The starting design is an 84-residue minibinder that lays two helices and an N-terminal loop against a mostly helical patch of its target, the dehydratase ustZ from Sordariomycetes.

Target: MASHHQLLCLNILGFRKPGISTEDYRNYMVNVHAPLVAGLMEKYGFLHFTMSHASEQSPQLMDQLYDAQFANTASYDCCVQIVFPSIECFVNMKADPYFKQTVGPDHEKFADTKRSQMMIGWFSPLLINGQQTDSLSAAE

Starting design: MYKPPELSTREELAEDAAFYLRVARRFAANAERISRMMEEELRSGSGSETRAALASLLMHYDAFMKGARDALGLAEELIRRILS

In silico complex, binder last:
Amino acid sequence: MASHHQLLCLNILGFRKPGISTEDYRNYMVNVHAPLVAGLMEKYGFLHFTMSHASEQSPQLMDQLYDAQFANTASYDCCVQIVFPSIECFVNMKADPYFKQTVGPDHEKFADTKRSQMMIGWFSPLLINGQQTDSLSAAE
Amino acid sequence: MYKPPELSTREELAEDAAFYLRVARRFAANAERISRMMEEELRSGSGSETRAALASLLMHYDAFMKGARDALGLAEELIRRILS
């Protein structure tokens, strides 16, 4: 059995800490927090690390997509996707003292950590940077 | 694979120390960049927005400085073990 495309993805639905604007929340996460952890992700074999954030334009943008199928909108402030080939990547990264000493505590600067929701499952890359992956290719 | 220092070879200790040193340099470079941005805000600072901008920059600066200090501490610990 050839199985070389089963990637894991941890999805984090996050909420901003009370008193922080949506702009400051995104700016800290992208420009400060992500740099604090990206080096460890490289060290431990992670493949993708992405963030999406709600903005003040989000309601107006969702109105442009509206129909009954798109009516149920979420209330989280960000979605973080972290992709890795095995659970051991994340287990080993969490065991690194830099993660415990620096990365972990930094979450309290921007996140309402009691509200964060975690889901881990499969990652299937289908269209990346405007290009269909092998999973979508008709070359089979 | 994370390996505790007491179970690590000299080569593994050196590789981890080098990693932490690179992280520390990266974060020090970010802190330096932010310090220049704070200096510019102080030079131009007569608007109502200057206090908010400085508070945000200081928060970012503090995070990178802490990250740099923490990485250096880990690197020093490993280097001392190599030298012992």

The binder's loop residue Tyr2 rests against target Tyr44, Asn92, Ala95, Asp96 and Pro97. Helix 1 runs past target Lys43 and Asp96, helix 2 covers target Tyr28 and Val32, and both meet target Tyr98. Below, residues are the binder's unless marked as the target's. All structures and outcomes here are computed, not measured.

## F27V/H60F/G67L

Q: Would dropping F27V/H60F/G67L mean missing a better binder?

A: No, predicted binding falls sharply. Originally, Phe27 touches target Pro35, Leu36 and Tyr98, His60 touches target Tyr28 and Val32, and Gly67 grazes the surface. The mutant has no reliable placement. Leucine may crowd position 67, but the three effects can't be separated.

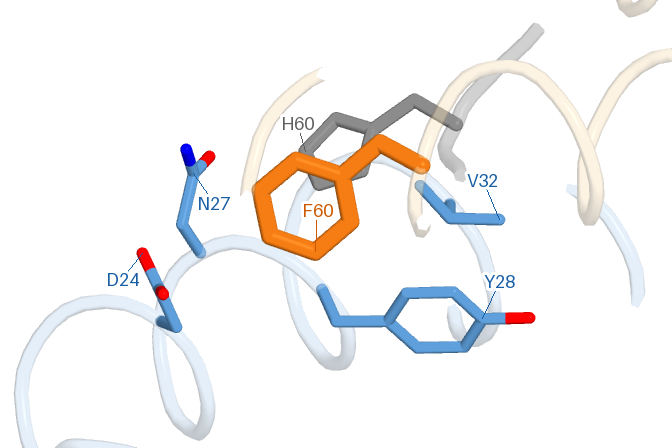
H60F, with the old side chain gray, the new one orange, and target Asp24, Asn27, Tyr28 and Val32 blue. Each close-up shows one of several predicted models, with close polar atoms joined by dashes; the description keeps to bonds found in a majority of the models.

## D70A

Q: Hypothetically, would D70A make binding worse or better?

A: Worse, by prediction. Alanine still touches target Tyr98 but gives up Asp70's hydrogen bond to target Thr102 and its contact with target Gln101. Lys66 also loses its bond to that glutamine's backbone and sits near the like-charged target Lys109. These polar links probably help anchor helix 2.

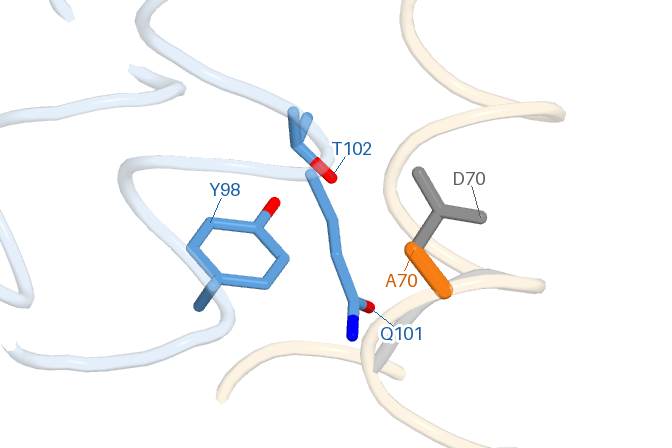
D70A beside target Tyr98, Gln101 and Thr102.

## A63L

Q: Is A63L an upgrade over the best design so far?

A: No, it's a large predicted downgrade. Ala63 sits against target Tyr28, and with leucine there the binder no longer docks convincingly. The space likely suits only a small side chain.

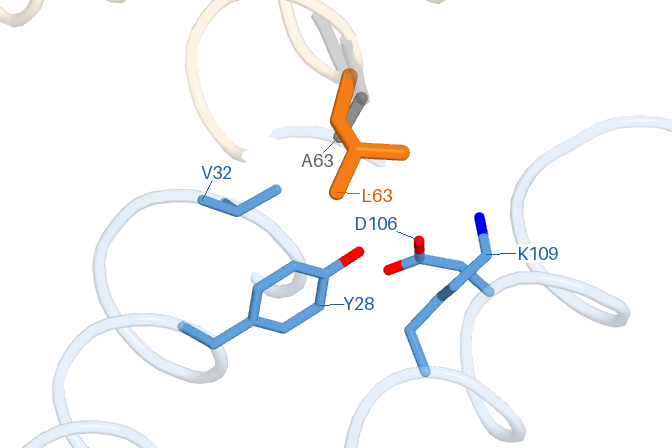
A63L among target Tyr28, Val32, Asp106 and Lys109.

## Y20H

Q: Would the Y20H mutant bind better or worse than the best design so far?

A: Far worse, as modelled. Tyr20 on helix 1 leans on target Asp96 and hydrogen-bonds to it. The shorter histidine may not reach, though the mutant's placement is too uncertain to tell.

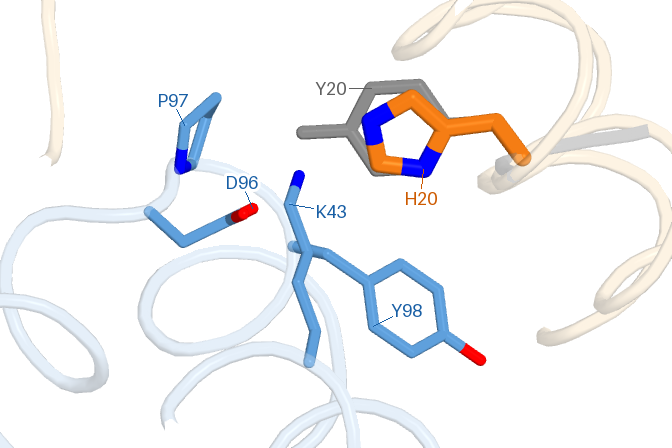
Y20H, laid onto the earlier design's pose, near target Lys43, Asp96, Pro97 and Tyr98.

## D62Y/F64Y/A71S/L74I

Q: Would skipping D62Y/F64Y/A71S/L74I cost us a better binder?

A: No, expected binding plunges, and no clear pose emerges. Asp62 has no steady partner, but Phe64 covers target Val32 and Pro35, while Ala71 and Leu74 meet target Tyr98. Adding hydroxyls and changing shapes may spoil this nonpolar face.

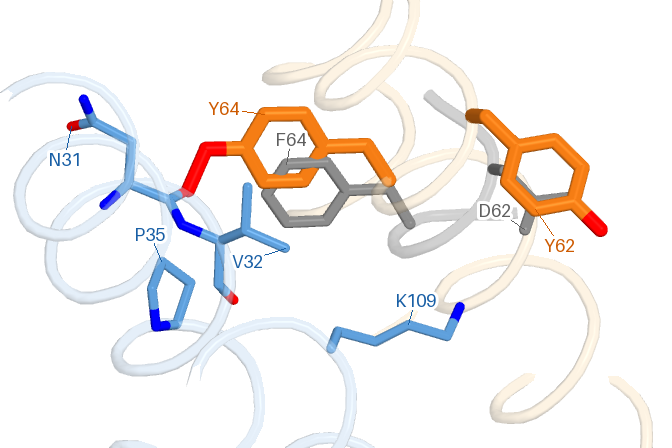
F64Y and D62Y with target Asn31, Val32, Pro35 and Lys109.

## S8M/V23M/M59E

Q: Would S8M/V23M/M59E weaken binding or strengthen it?

A: It strengthens predicted binding, and all three mutations carry forward. Loop position 8 still has no steady partner, and Met23 meets target Tyr98 as valine did. Glu59 keeps target Tyr28 but loses target Lys109, and Phe27 leaves target Pro35. These contacts don't explain the gain.

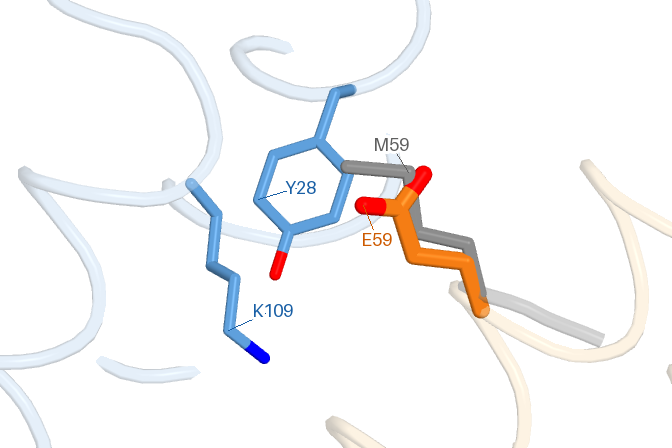
M59E beside target Tyr28 and Lys109.

## E59N/A63L/D70F/L74V

Q: Does E59N/A63L/D70F/L74V upgrade the best design so far?

A: No, it's a steep computed downgrade with no dependable pose. It repeats A63L, damaging by itself, and removes Asp70's bond to target Thr102. The effects of shortening residues 59 and 74 can't be singled out.

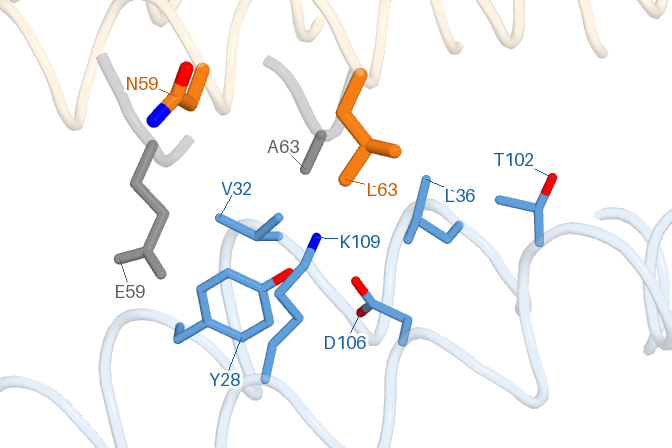
A63L and E59N with target residues including Tyr28, Val32 and Lys109.

## H60Q/A63R/G67M/L74I

Q: Would H60Q/A63R/G67M/L74I bind better or worse than the best design so far?

A: Much worse, by prediction, and its placement is uncertain. Ala63 and Gly67 both skim target Leu36, so long replacements may hold helix 2 off the surface. Changing His60 and Leu74 could also disturb packing on either side.

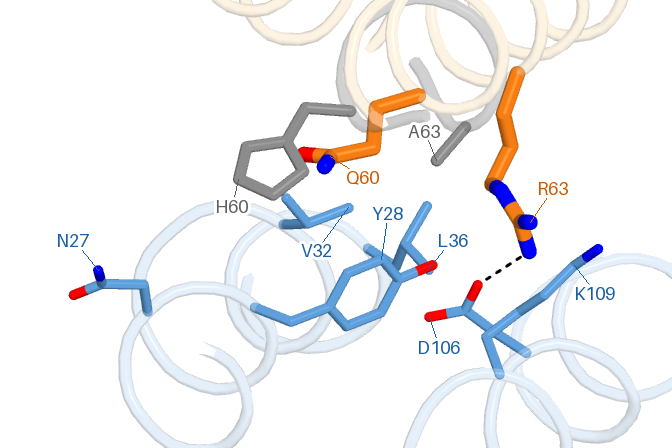
A63R and H60Q with target residues including Tyr28, Val32 and Asp106.

## F27D

Q: I'm tempted to drop F27D. Would I miss a better binder?

A: Yes, it is predicted to bind better, so it carries forward. Phe27 on helix 1 lies against target Leu36 and Tyr98, whereas Asp27 hydrogen-bonds to that tyrosine. Tyr20 regains its packing against target Asp96, as does Ala71 against target Tyr98. A small carboxylate suits a tyrosine hydroxyl and may let both helices settle closer.

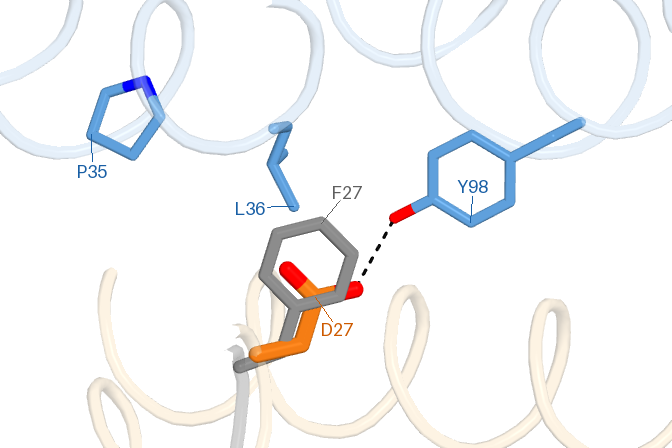
F27D beside target Pro35, Leu36 and Tyr98.

## M23A/N30W/A63G/F64L

Q: Would M23A/N30W/A63G/F64L hurt binding or help it?

A: It hurts modelled binding. Ala23 loses methionine's contacts with target Leu40 and Tyr98, Leu64 retains only target Val32, and Arg26 loses its salt bridge to target Glu42. Gly63 stays in light contact. Trp30 now packs against target Pro35, His60 reaches target Asn27, and Gly67's backbone bonds to target Tyr98, but these gains apparently fall short.

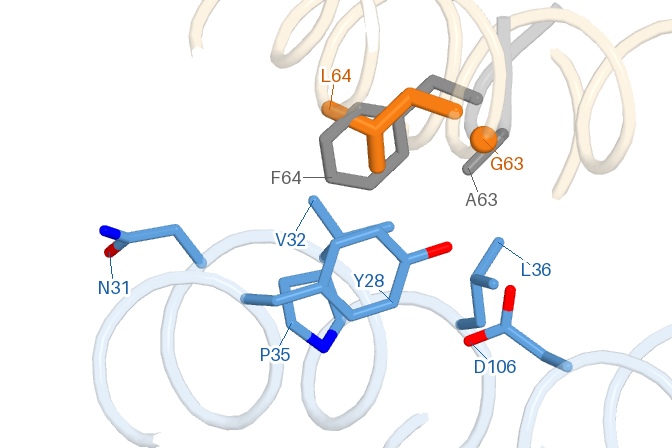
F64L and A63G with target residues including Tyr28, Val32 and Pro35.

## F19L/Y20W/R26G/F64V

Q: Is F19L/Y20W/R26G/F64V a step up from the best design so far?

A: No, predicted binding drops steeply, leaving no trustworthy pose. The mutations shrink Phe19, which covers target Gly39, Leu40 and Lys43, along with Phe64. They also replace the polar partners of target Asp96 and Glu42. Any of these could matter.

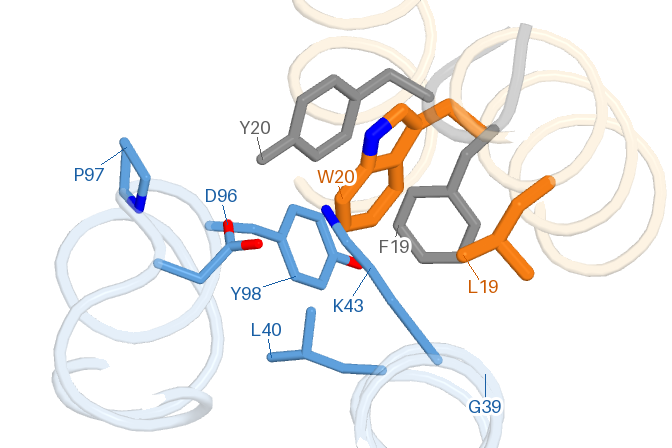
Y20W and F19L with target residues including Leu40, Lys43 and Asp96.

## L7D

Q: Would L7D bind better or worse than the best design so far?

A: Neither; predicted binding is about the same, and Leu7 stays. Neither side chain steadily touches the target from this loop position, which probably explains the tolerance.

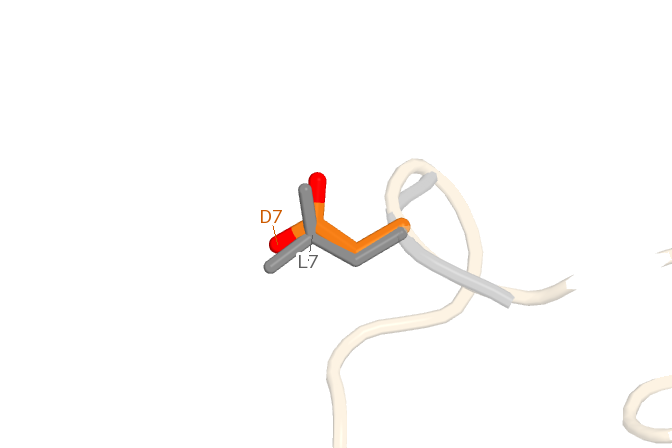
L7D, with no target residue close enough to draw.

## D16Q/L42A/E59M/H60W

Q: Would leaving out D16Q/L42A/E59M/H60W mean missing a better binder?

A: Yes, computed binding improves, and all four carry forward. Gln16 trades aspartate's salt bridge with target Lys43 for hydrogen bonds to target Lys43 and Asp96, as an amide can both accept and donate. The broader Trp60 keeps target Tyr28 and Val32 while adding target Asn27 and Asn31. Restored Met59 regains target Lys109, and position 42 stays out of contact. No single mutation can claim the gain.

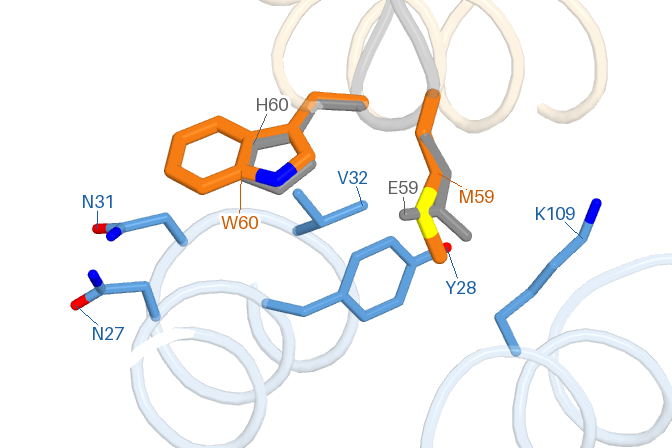
H60W and E59M with target Asn27, Tyr28, Asn31, Val32 and Lys109.

## Y2D/F19P/M23F/D70R

Q: Hypothetically, would Y2D/F19P/M23F/D70R make binding worse or better?

A: Far worse, as modelled. Asp2 loses the tyrosine's whole patch, Pro19 keeps only target Lys43 and may distort helix 1, and Arg70 leaves target Tyr98 and Thr102 for target Gln101. Phe23 adds contact with target Lys43, but Gln16 loses its bond there.

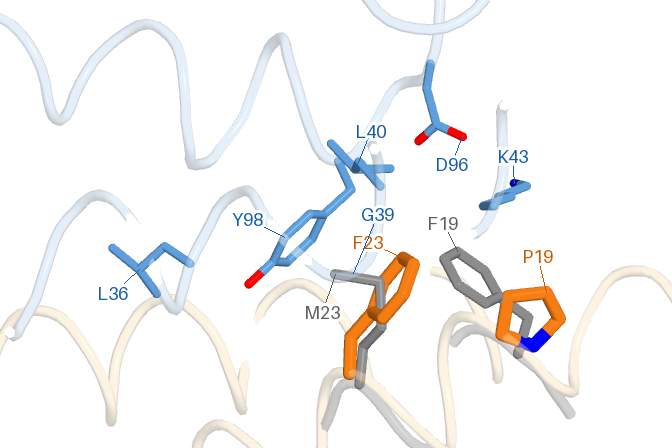
M23F and F19P with target residues including Leu40, Lys43 and Tyr98.

## Y2V/W60T/F64T/G67W

Q: Is Y2V/W60T/F64T/G67W an upgrade over the best design so far?

A: No, it's a large predicted downgrade. Three aromatic rings give way to small side chains: Val2 keeps only target Asn92 and Ala95, Thr60 only target Val32, and Thr64 nothing steady. Trp67 makes new contacts, including target Leu36 and Thr102, but may displace Asp70, which loses its partners.

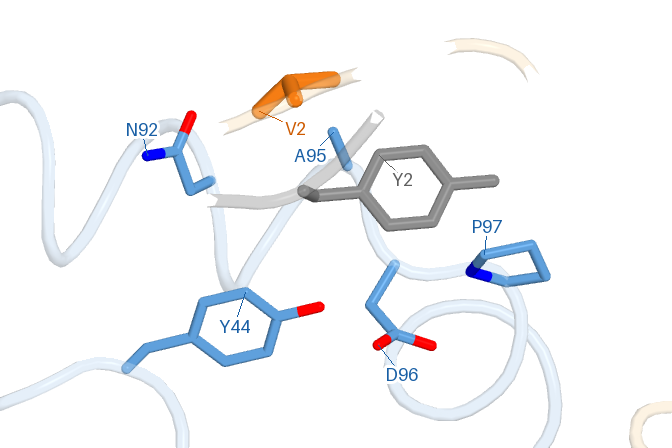
Y2V beside target Tyr44, Asn92, Ala95, Asp96 and Pro97.

## Y2Q/N30L/D70L

Q: Would Y2Q/N30L/D70L bind better or worse than the best design so far?

A: Much worse, by prediction. Gln2 only brushes the patch that tyrosine covers, and position 30 remains marginal. Leu70 lies against target Tyr98 and Gln101 but cannot hydrogen-bond to target Thr102. Arg26 and Lys66 also lose their polar links, probably adding to the cost.

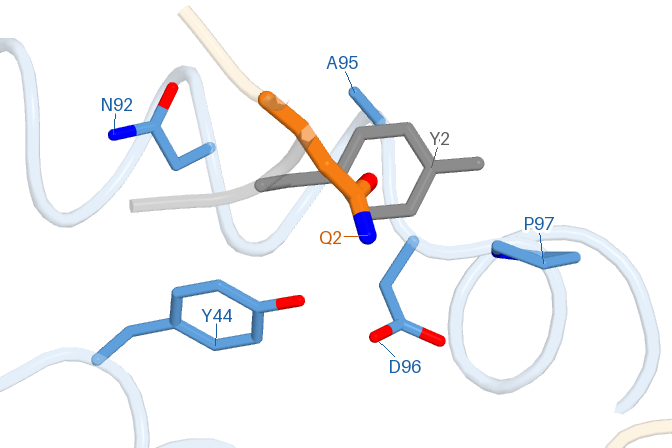
Y2Q beside target Tyr44, Asn92, Ala95, Asp96 and Pro97.

## M1K/N30D/F64Y/L74E

Q: If I drop M1K/N30D/F64Y/L74E, do I miss a better binder?

A: No, expected binding declines sharply. Positions 1 and 30 remain peripheral. Tyr64 bonds to target Asn31's backbone but loses target Pro35 and Leu36, while Glu74 bonds to target Gln101 but loses target Tyr98. The new hydrogen bonds seem a poor trade for nonpolar packing.

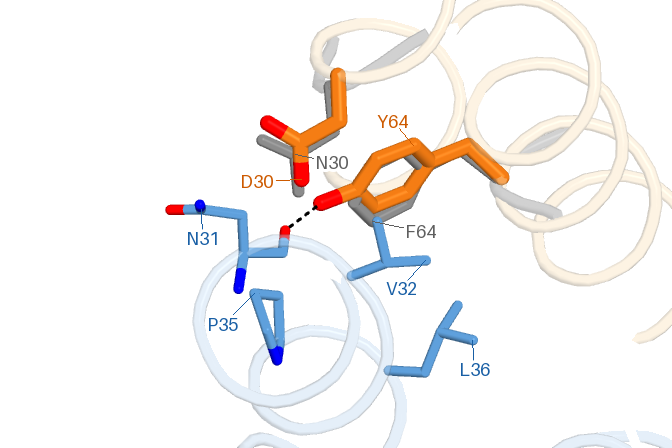
F64Y and N30D with target Asn31, Val32, Pro35 and Leu36.

## What this target wants

The best design overall carries S8M/D16Q/V23M/F27D/L42A/H60W and is predicted to bind far better than the start, with a confidently modelled interface.

Final design: MYKPPELMTREELAEQAAFYLRMARRDAANAERISRMMEEEARSGSGSETRAALASLLMWYDAFMKGARDALGLAEELIRRILS

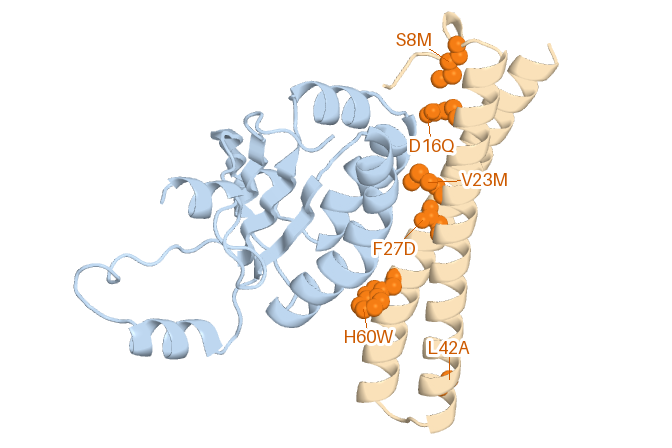
The final complex, with the target pale blue, the binder pale orange, and side chains that differ from the start as orange spheres.

The predictions favor aromatic rings at Tyr2, Phe19, Trp60 and Phe64, methionine at 59, and nonpolar Met23, Ala71 and Leu74 around target Tyr98, though this evidence comes from combined mutations. Single mutations support three hydrogen-bonding residues: Tyr20 for target Asp96, Asp27 for target Tyr98, and Asp70 for target Thr102. Gln16, Arg26 and Lys66 supply further polar links.

The predictions disfavor bulk at position 63 and probably at 67. They also argue against shrinking those four aromatic residues, removing Asp70's carboxylate, or making positions 64 and 74 more polar.